# Fitting a nanobody to a cupin surface

How can a binder cover oily side chains when charged ones lie right beside them? This site on a Cupin 2 conserved barrel domain-containing protein mixes aliphatic and aromatic groups with lysines, glutamates and exposed backbone. Burying the nonpolar groups is generally favourable, but burying a polar group without a partner has a cost.

Target sequence: MKVYNIKEMIGGWYIGNFEPSVYKTETFEVSLKNHPKGEVWPKHYHKEATEINLIVKGEMNLNNISLKAGDIFIIDKMEVVDPDFLEDCLIVCVKVPSVLGDKYIVSR

Starting nanobody: QVQLQESGGGLVQAGGSLRLSCAASGSTFDLNSMGWYRQAPGKQREFVAISEREGINYAGSVKGRFTISRDNAKNTVYLQMNSLEPEDTAVYYCNVNEVLRTYWGQGTQVTVSA

Predicted complex (target, then binder):
Amino acid sequence: MKVYNIKEMIGGWYIGNFEPSVYKTETFEVSLKNHPKGEVWPKHYHKEATEINLIVKGEMNLNNISLKAGDIFIIDKMEVVDPDFLEDCLIVCVKVPSVLGDKYIVSR
Amino acid sequence: QVQLQESGGGLVQAGGSLRLSCAASGSTFDLNSMGWYRQAPGKQREFVAISEREGINYAGSVKGRFTISRDNAKNTVYLQMNSLEPEDTAVYYCNVNEVLRTYWGQGTQVTVSA
């Protein structure tokens, strides 16, 4: 048995095609993300990866859809997302496959 | 435990510049998301800027005028604020966003006079 801590990982990413990683693979990547209330990201999409998210804690709006703890949502390839964190959110994020540099910003 | 200390606030004329600093202690700076928020009187705290692994991001109202940067050797994040406007007047807070907890500083006042 090998034991690690999420604090040793960069940006909460602990599985995937990068370093550090507790399991290096190109097939998928996994992170635990903490998004404080009011955090804003520009509109973005992925060309290669499907993104699958489980909300562990918190409430958010995504493209005018209300999401809360226990919800699982899938963001398909090329799907544009615009998240709005209504309270602090803790999210497990899985991307299939693990591709570096696959985030594209929509706004200029 | 992470402790945060903001500095660099003050009074400045419109069109001027200020550089805010936030020194972090007690955490691994390189592994954390760091950001800036602000709160004007009678308004809710709003997002200004964030620096993390996936990149750097700004609120639309400050994009092109404000720049976030980091000095890992000093465990410090900066906010360079250029072309300041009276609407930028607020208490500015830095945060460190660890995976399981977010830490906030006490804030520094920025006042922009016409």

Numbering runs sequentially along each chain. All structures and outcomes here are a computer model's predictions, not laboratory measurements. Each variant makes two changes to the template, the best design so far, and is compared with it.

## Around the target's I6, I10 and W41

After L31->S/R53->K, is the binder expected to attach better than before?

Result: No, predicted attachment is about the same, and the template stays. In CDR1, S31 gives up leucine's packing on target E8 but keeps I10 and gains a backbone hydrogen bond with G11. In CDR2, K53 keeps target I10 and loses W13. The gains and losses may roughly cancel.

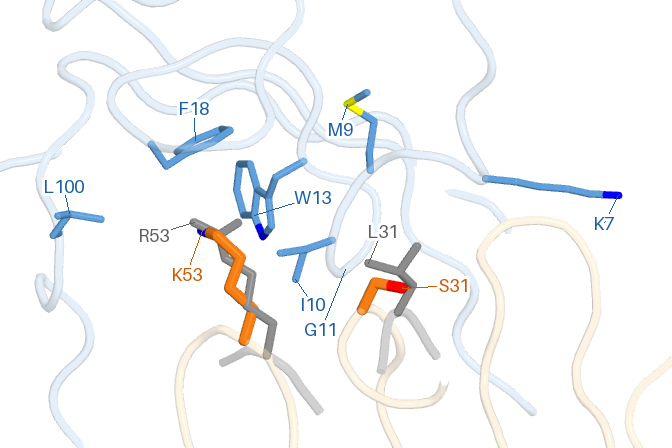
L31->S/R53->K near target I10, G11 and W13, with old side chains gray, new ones orange and target residues blue. Dashes in these pictures mark polar contacts in a single prediction; the text counts only contacts that most of the models share.

What does R53->N/V99->I do to complex formation?

Result: Complex formation is predicted to be disfavoured. In the template, R53 lies against target I10 and W13, while V99 in CDR3 rests on target I6 and L32. Asparagine has less reach and isoleucine needs more room, but the variant has no reliable placement, so neither explanation can be checked.

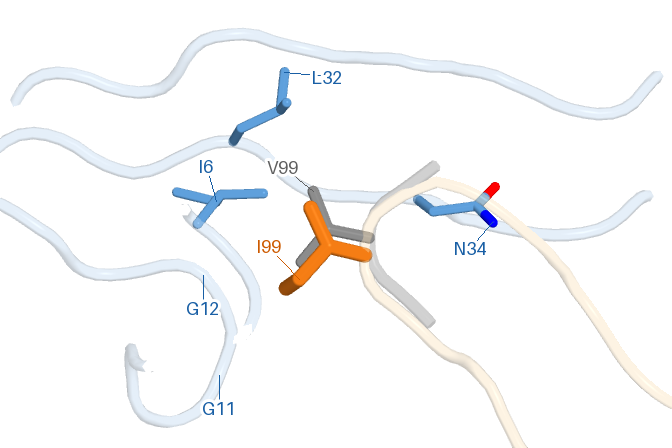
V99->I with target I6, L32 and N34.

Would leaving out E52->M/V99->K mean missing a better binder?

Result: No, predicted binding declines, and again the model cannot place the binder with confidence. Lysine brings a charge to the nonpolar spot that V99 fills between target I6 and L32, a plausible penalty. Methionine also removes the acid from CDR2's E52, which lay against target W41, so either change could be responsible.

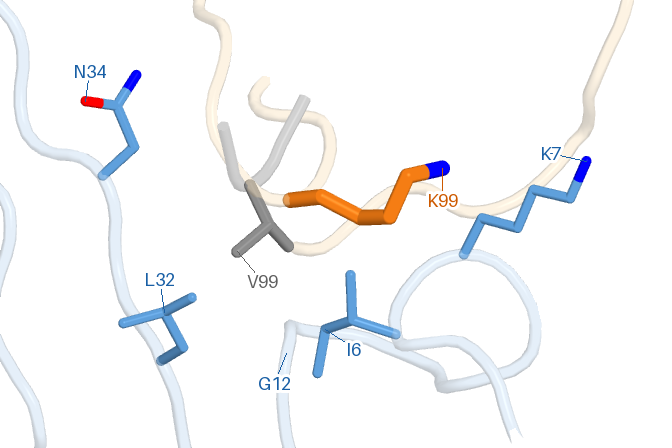
V99->K with target I6, G12 and L32.

Does L31->K/N57->H help the binder attach?

Result: Yes, it is predicted to attach better, and this variant becomes the template. K31 keeps leucine's packing on target E8 and I10, adding a hydrogen bond to the E8 backbone and a backbone-to-backbone bond with G11. In CDR2, H57 reaches target W41 as well as the P42 that asparagine touched. Both changes add contacts, so they may share the credit.

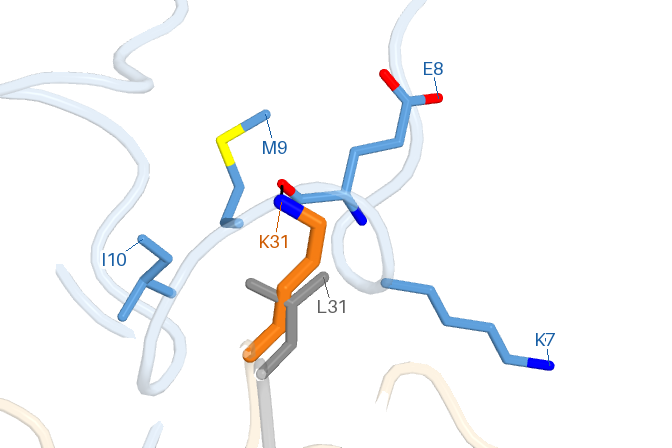
L31->K beside target E8, M9 and I10.

## Polar contacts and the target's K33–P36 stretch

How is complex formation affected by R53->V/N97->Y?

Result: It is predicted to be strongly disfavoured, with no dependable pose. In this template, N97 of CDR3 sits against target P36, where a tyrosine ring may be too bulky. Valine is also much shorter than the R53 that spanned target I10 and W13.

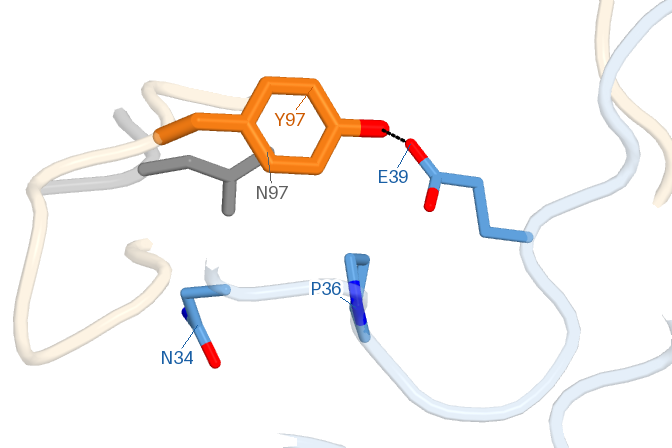
N97->Y near target N34, P36 and E39.

Would skipping K31->F/E54->I mean overlooking a better binder?

Result: No, predicted binding falls sharply, and the binder's position becomes uncertain. Phenylalanine cannot make the side-chain hydrogen bond that K31 offers the target's E8 backbone. Isoleucine cannot replace the salt bridges from CDR2's E54 to target K95 and K103. The loss of these polar partners may outweigh any relief from removing an acid near target E29.

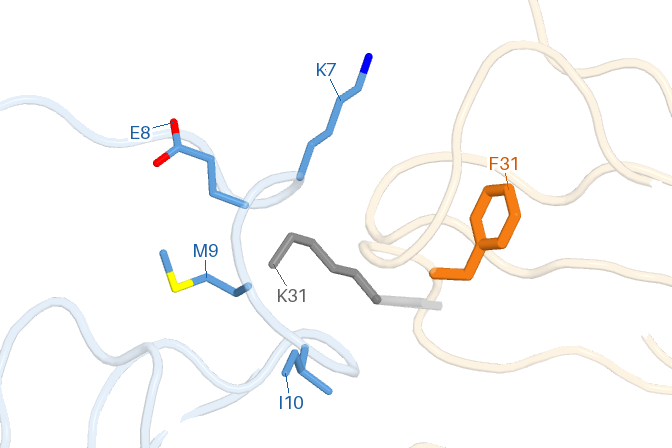
K31->F, laid onto the earlier design's pose, with target K7, E8 and I10.

With S33->D/T102->I, does the binder attach better?

Result: Yes, it is predicted to attach far better, and both changes enter the template. In CDR1, S33 had no consistent contact, whereas D33 forms a salt bridge with target K33. In CDR3, I102 trades threonine's hydrogen bond to target N34 for packing on N34 and P36. Binder R53 also gains a salt bridge to target E29, and the backbone bond to N34 passes from binder E98 to V99. Charge pairing and nonpolar cover may both contribute.

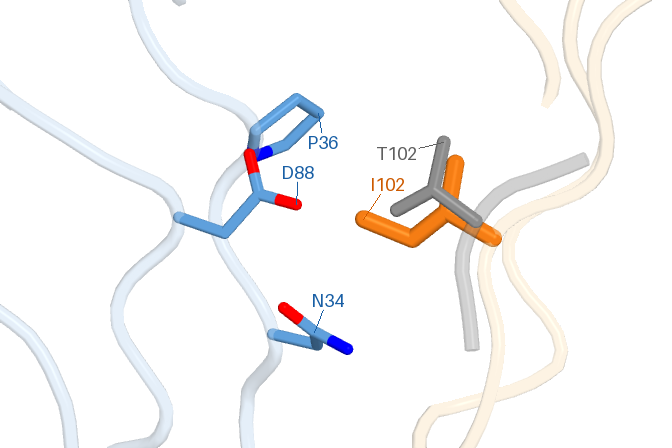
T102->I with target N34, P36 and D88.

What happens to complex formation with D33->V/E98->L?

Result: It is predicted to be disfavoured. V33 loses the salt bridge to target K33 and only grazes G11. In CDR3, E98 brushed target K7, while L98 finds no lasting partner. Binder K31 also loses its hold on target E8 and G11, suggesting that the disturbance spreads along CDR1.

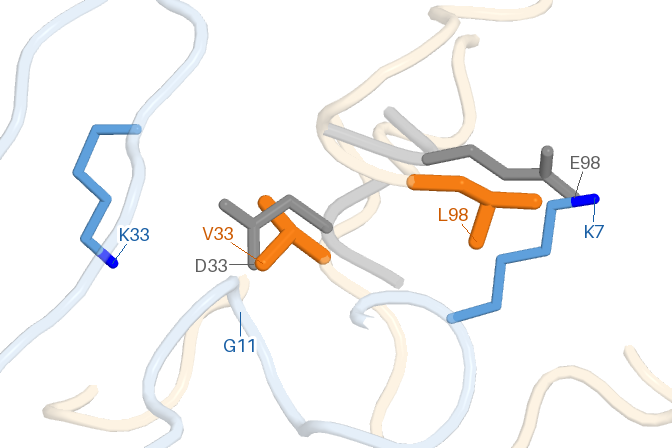
D33->V/E98->L with target K7, G11 and K33.

## CDR2 and the target's W13 and F18

If T28->V/R53->P were dropped, would a better binder be missed?

Result: No, it is predicted to bind about the same, so the template is kept. In CDR1, valine loses T28's faint contact with target K7. R53 now packs on the target's I10, W13, F18 and L100 and pairs with E29, yet proline keeps only I10. The salt bridge from binder D33 also disappears. The contacts do not explain why these losses cost so little.

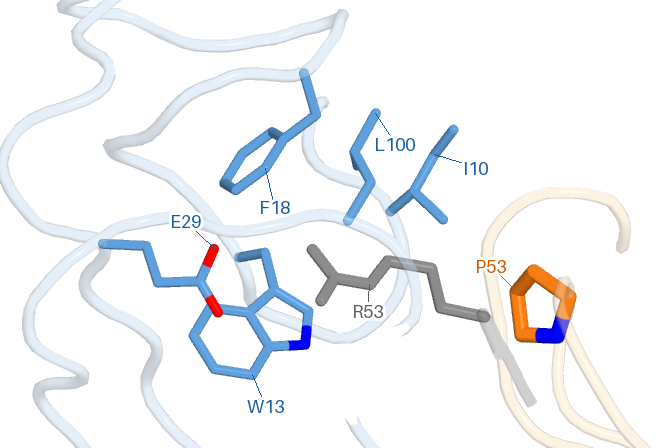
R53->P with target I10, W13, F18 and E29.

Is attachment better after R53->W/L100->I?

Result: No, it is predicted to be about as before, and the template stands. Despite its size, W53 retains only target I10 from arginine's contacts. Binder I100 rests on target I6 just as leucine did. Framework Q44 gains a hydrogen bond to target K37, while binder D33 loses its salt bridge. Arginine's broad reach at position 53 again appears dispensable.

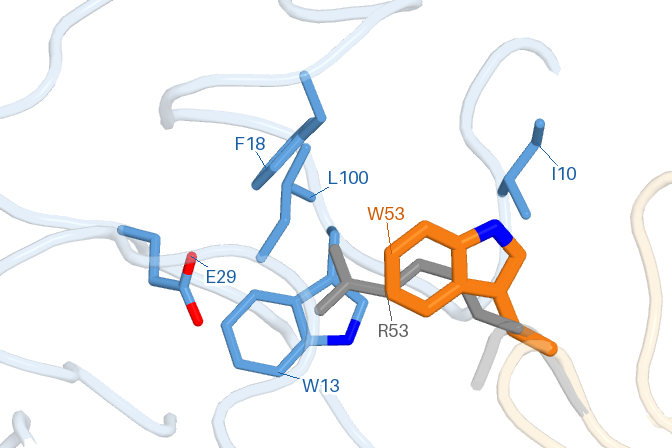
R53->W with target I10, W13, F18 and E29.

How does complex formation respond to R53->K/N97->R?

Result: It is predicted to be strongly disfavoured. K53 keeps target W13 and F18 but loses I10, L100 and the E29 salt bridge. R97 exchanges asparagine's hydrogen bond to the target's N34 backbone for a salt bridge with E39, and framework F47 shifts from target V40 to P42. Since K53 appeared in an earlier neutral variant, R97 is the likelier cause, though that comparison used a different template.

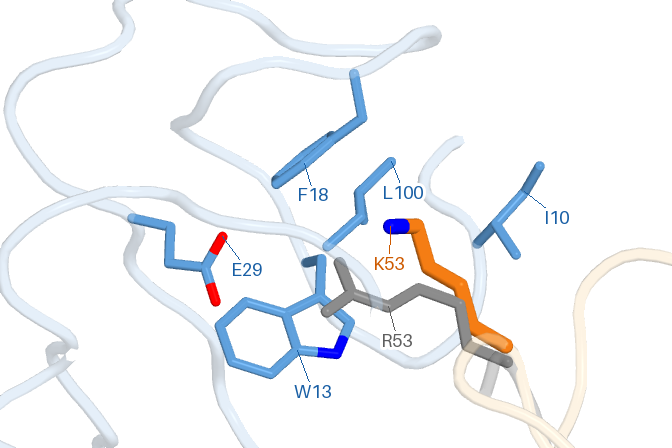
R53->K with target I10, W13, F18 and E29.

## The three CDRs across the site

Would passing over F29->V/H57->V mean missing a better binder?

Result: Yes, it is predicted to bind better, and it becomes the template. Binder position 29, in CDR1, has no steady target contact with either residue, so any effect there is probably indirect. H57 was by now touching only target W41, whereas V57 packs on both W41 and P42, nonpolar rings that suit valine. The gain comes even though binder K31 loses its contacts with target E8 and I10.

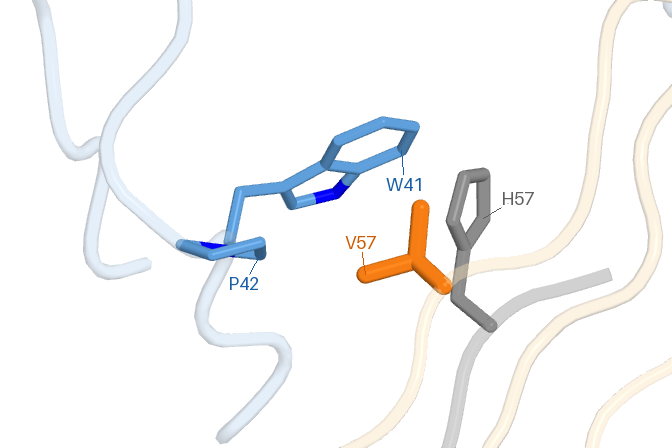
H57->V with target W41 and P42.

Does the binder attach better with K31->I/E98->L?

Result: No, it is predicted to attach less well. I31 keeps the backbone bond with target G11 and restores packing on E8 and I10. L98 only skims target K7, where glutamate skimmed both I6 and K7. The contacts offer no clear explanation, but E98->L is common to two weaker variants, so an acid near target K7 may matter.

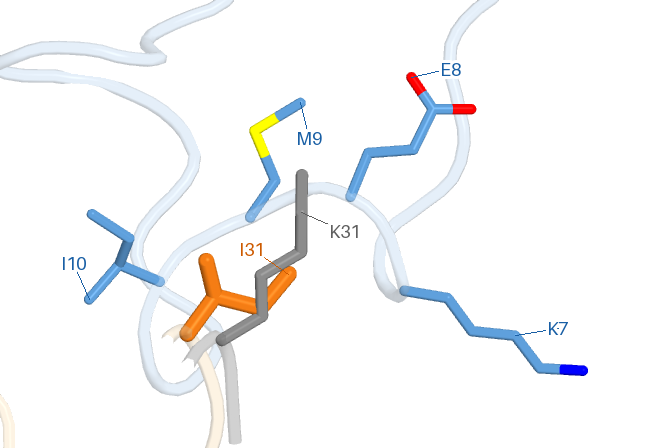
K31->I with target K7, E8 and I10.

What effect does D33->E/E98->W have on complex formation?

Result: Complex formation is predicted to be disfavoured. E33 preserves the salt bridge with target K33 and adds packing on G11, and W98 lies against K7 more fully than glutamate did. However, binder E54 shifts away from target E29 and loses its salt bridge with K95. The larger side chains may unsettle the fit, or the missing charge at position 98 may be the cost.

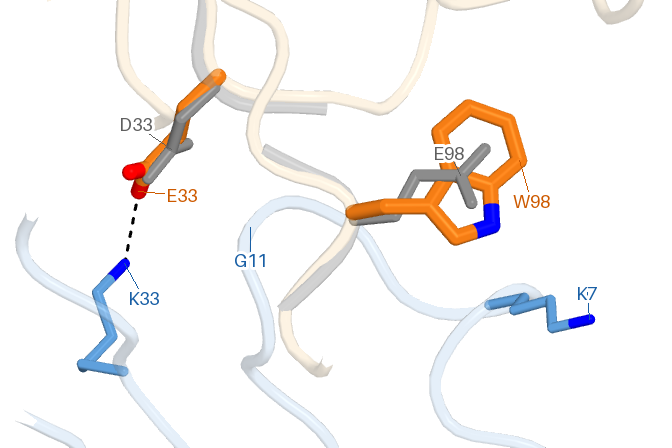
D33->E/E98->W with target K7, G11 and K33.

Would omitting K31->R/N97->R forfeit a better binder?

Result: No, predicted binding declines. R31 keeps the bond with target G11 and adds one to the E8 backbone. R97 contacts target H35 and P36 and pairs with E39, but it loses the N34 backbone bond and brings positive charge close to K33. Binder E54 also loses target K95, and binder L100 leaves target I6. A second setback involving R97 suggests that its salt bridge does not repay the disruption.

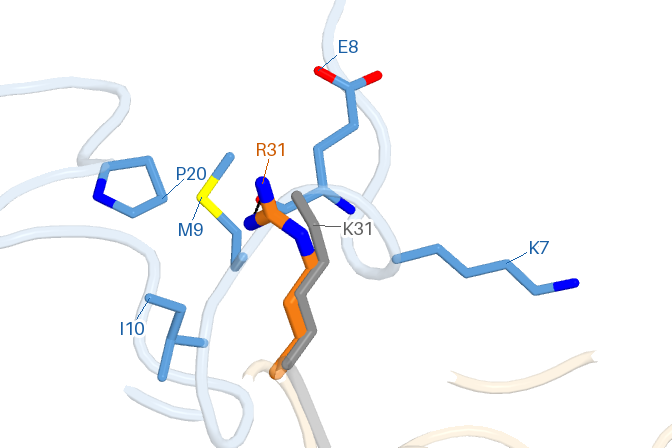
K31->R with target K7, E8 and I10.

Does Y58->F/I102->M improve attachment?

Result: No, the binder is predicted to attach less well. In CDR2, F58 just grazes target P42, where tyrosine had no regular contact. M102 keeps target N34 and P36 and extends to H35 and D88. The added contacts do not explain the decline, although methionine's flexibility or the loss of tyrosine's hydroxyl could play a part.

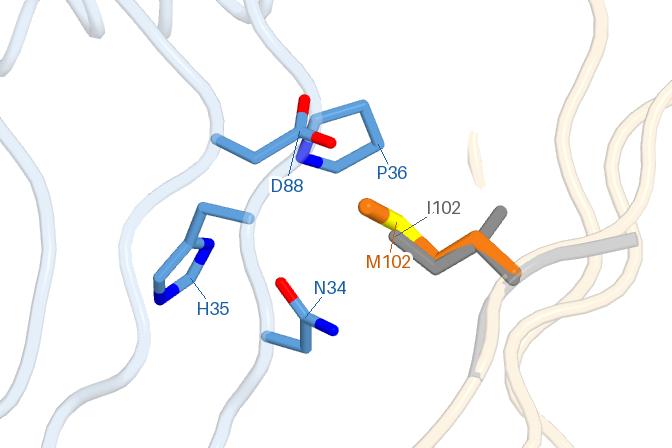
I102->M with target N34, H35, P36 and D88.

## The whole interface

The best design carries L31->K/S33->D/F29->V/N57->V/T102->I, with position 57 reaching valine by way of histidine. It is predicted to bind far better than the start, and its modelled interface is moderately confident.

Final nanobody: QVQLQESGGGLVQAGGSLRLSCAASGSTVDKNDMGWYRQAPGKQREFVAISEREGIVYAGSVKGRFTISRDNAKNTVYLQMNSLEPEDTAVYYCNVNEVLRIYWGQGTQVTVSA

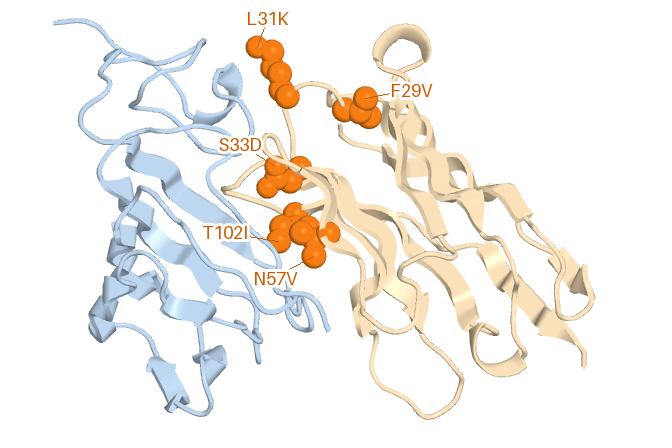
The final complex, with the target pale blue, the binder pale orange and side chains that differ from the start as orange spheres.

## What this target wants

The predictions favour compact nonpolar side chains on the target's oily patches: binder V57 on W41 and P42, V99 on I6 and L32, and I102 on N34 and P36. Binder L100, for which isoleucine seems acceptable, also covers target I6. Framework F47 and W104 rest on target E39 and P36, respectively.

Around this packing, the predictions favour acids facing the target's lysines: binder D33 with K33, E52 with K33 and K103, and E54 with K95. They also favour keeping binder E98, despite its slight contact, and the small polar N97, which hydrogen-bonds to the target's N34 backbone. Binder K31 holds target G11 through its backbone, while position 53, near target I10, accepts quite different side chains.

The changes to avoid are bulky residues at binder position 97, larger or charged ones at 99, and nonpolar replacements for the acids. Because changes always came in pairs, each single-position preference remains an inference, and extra contacts alone do not guarantee better predicted binding.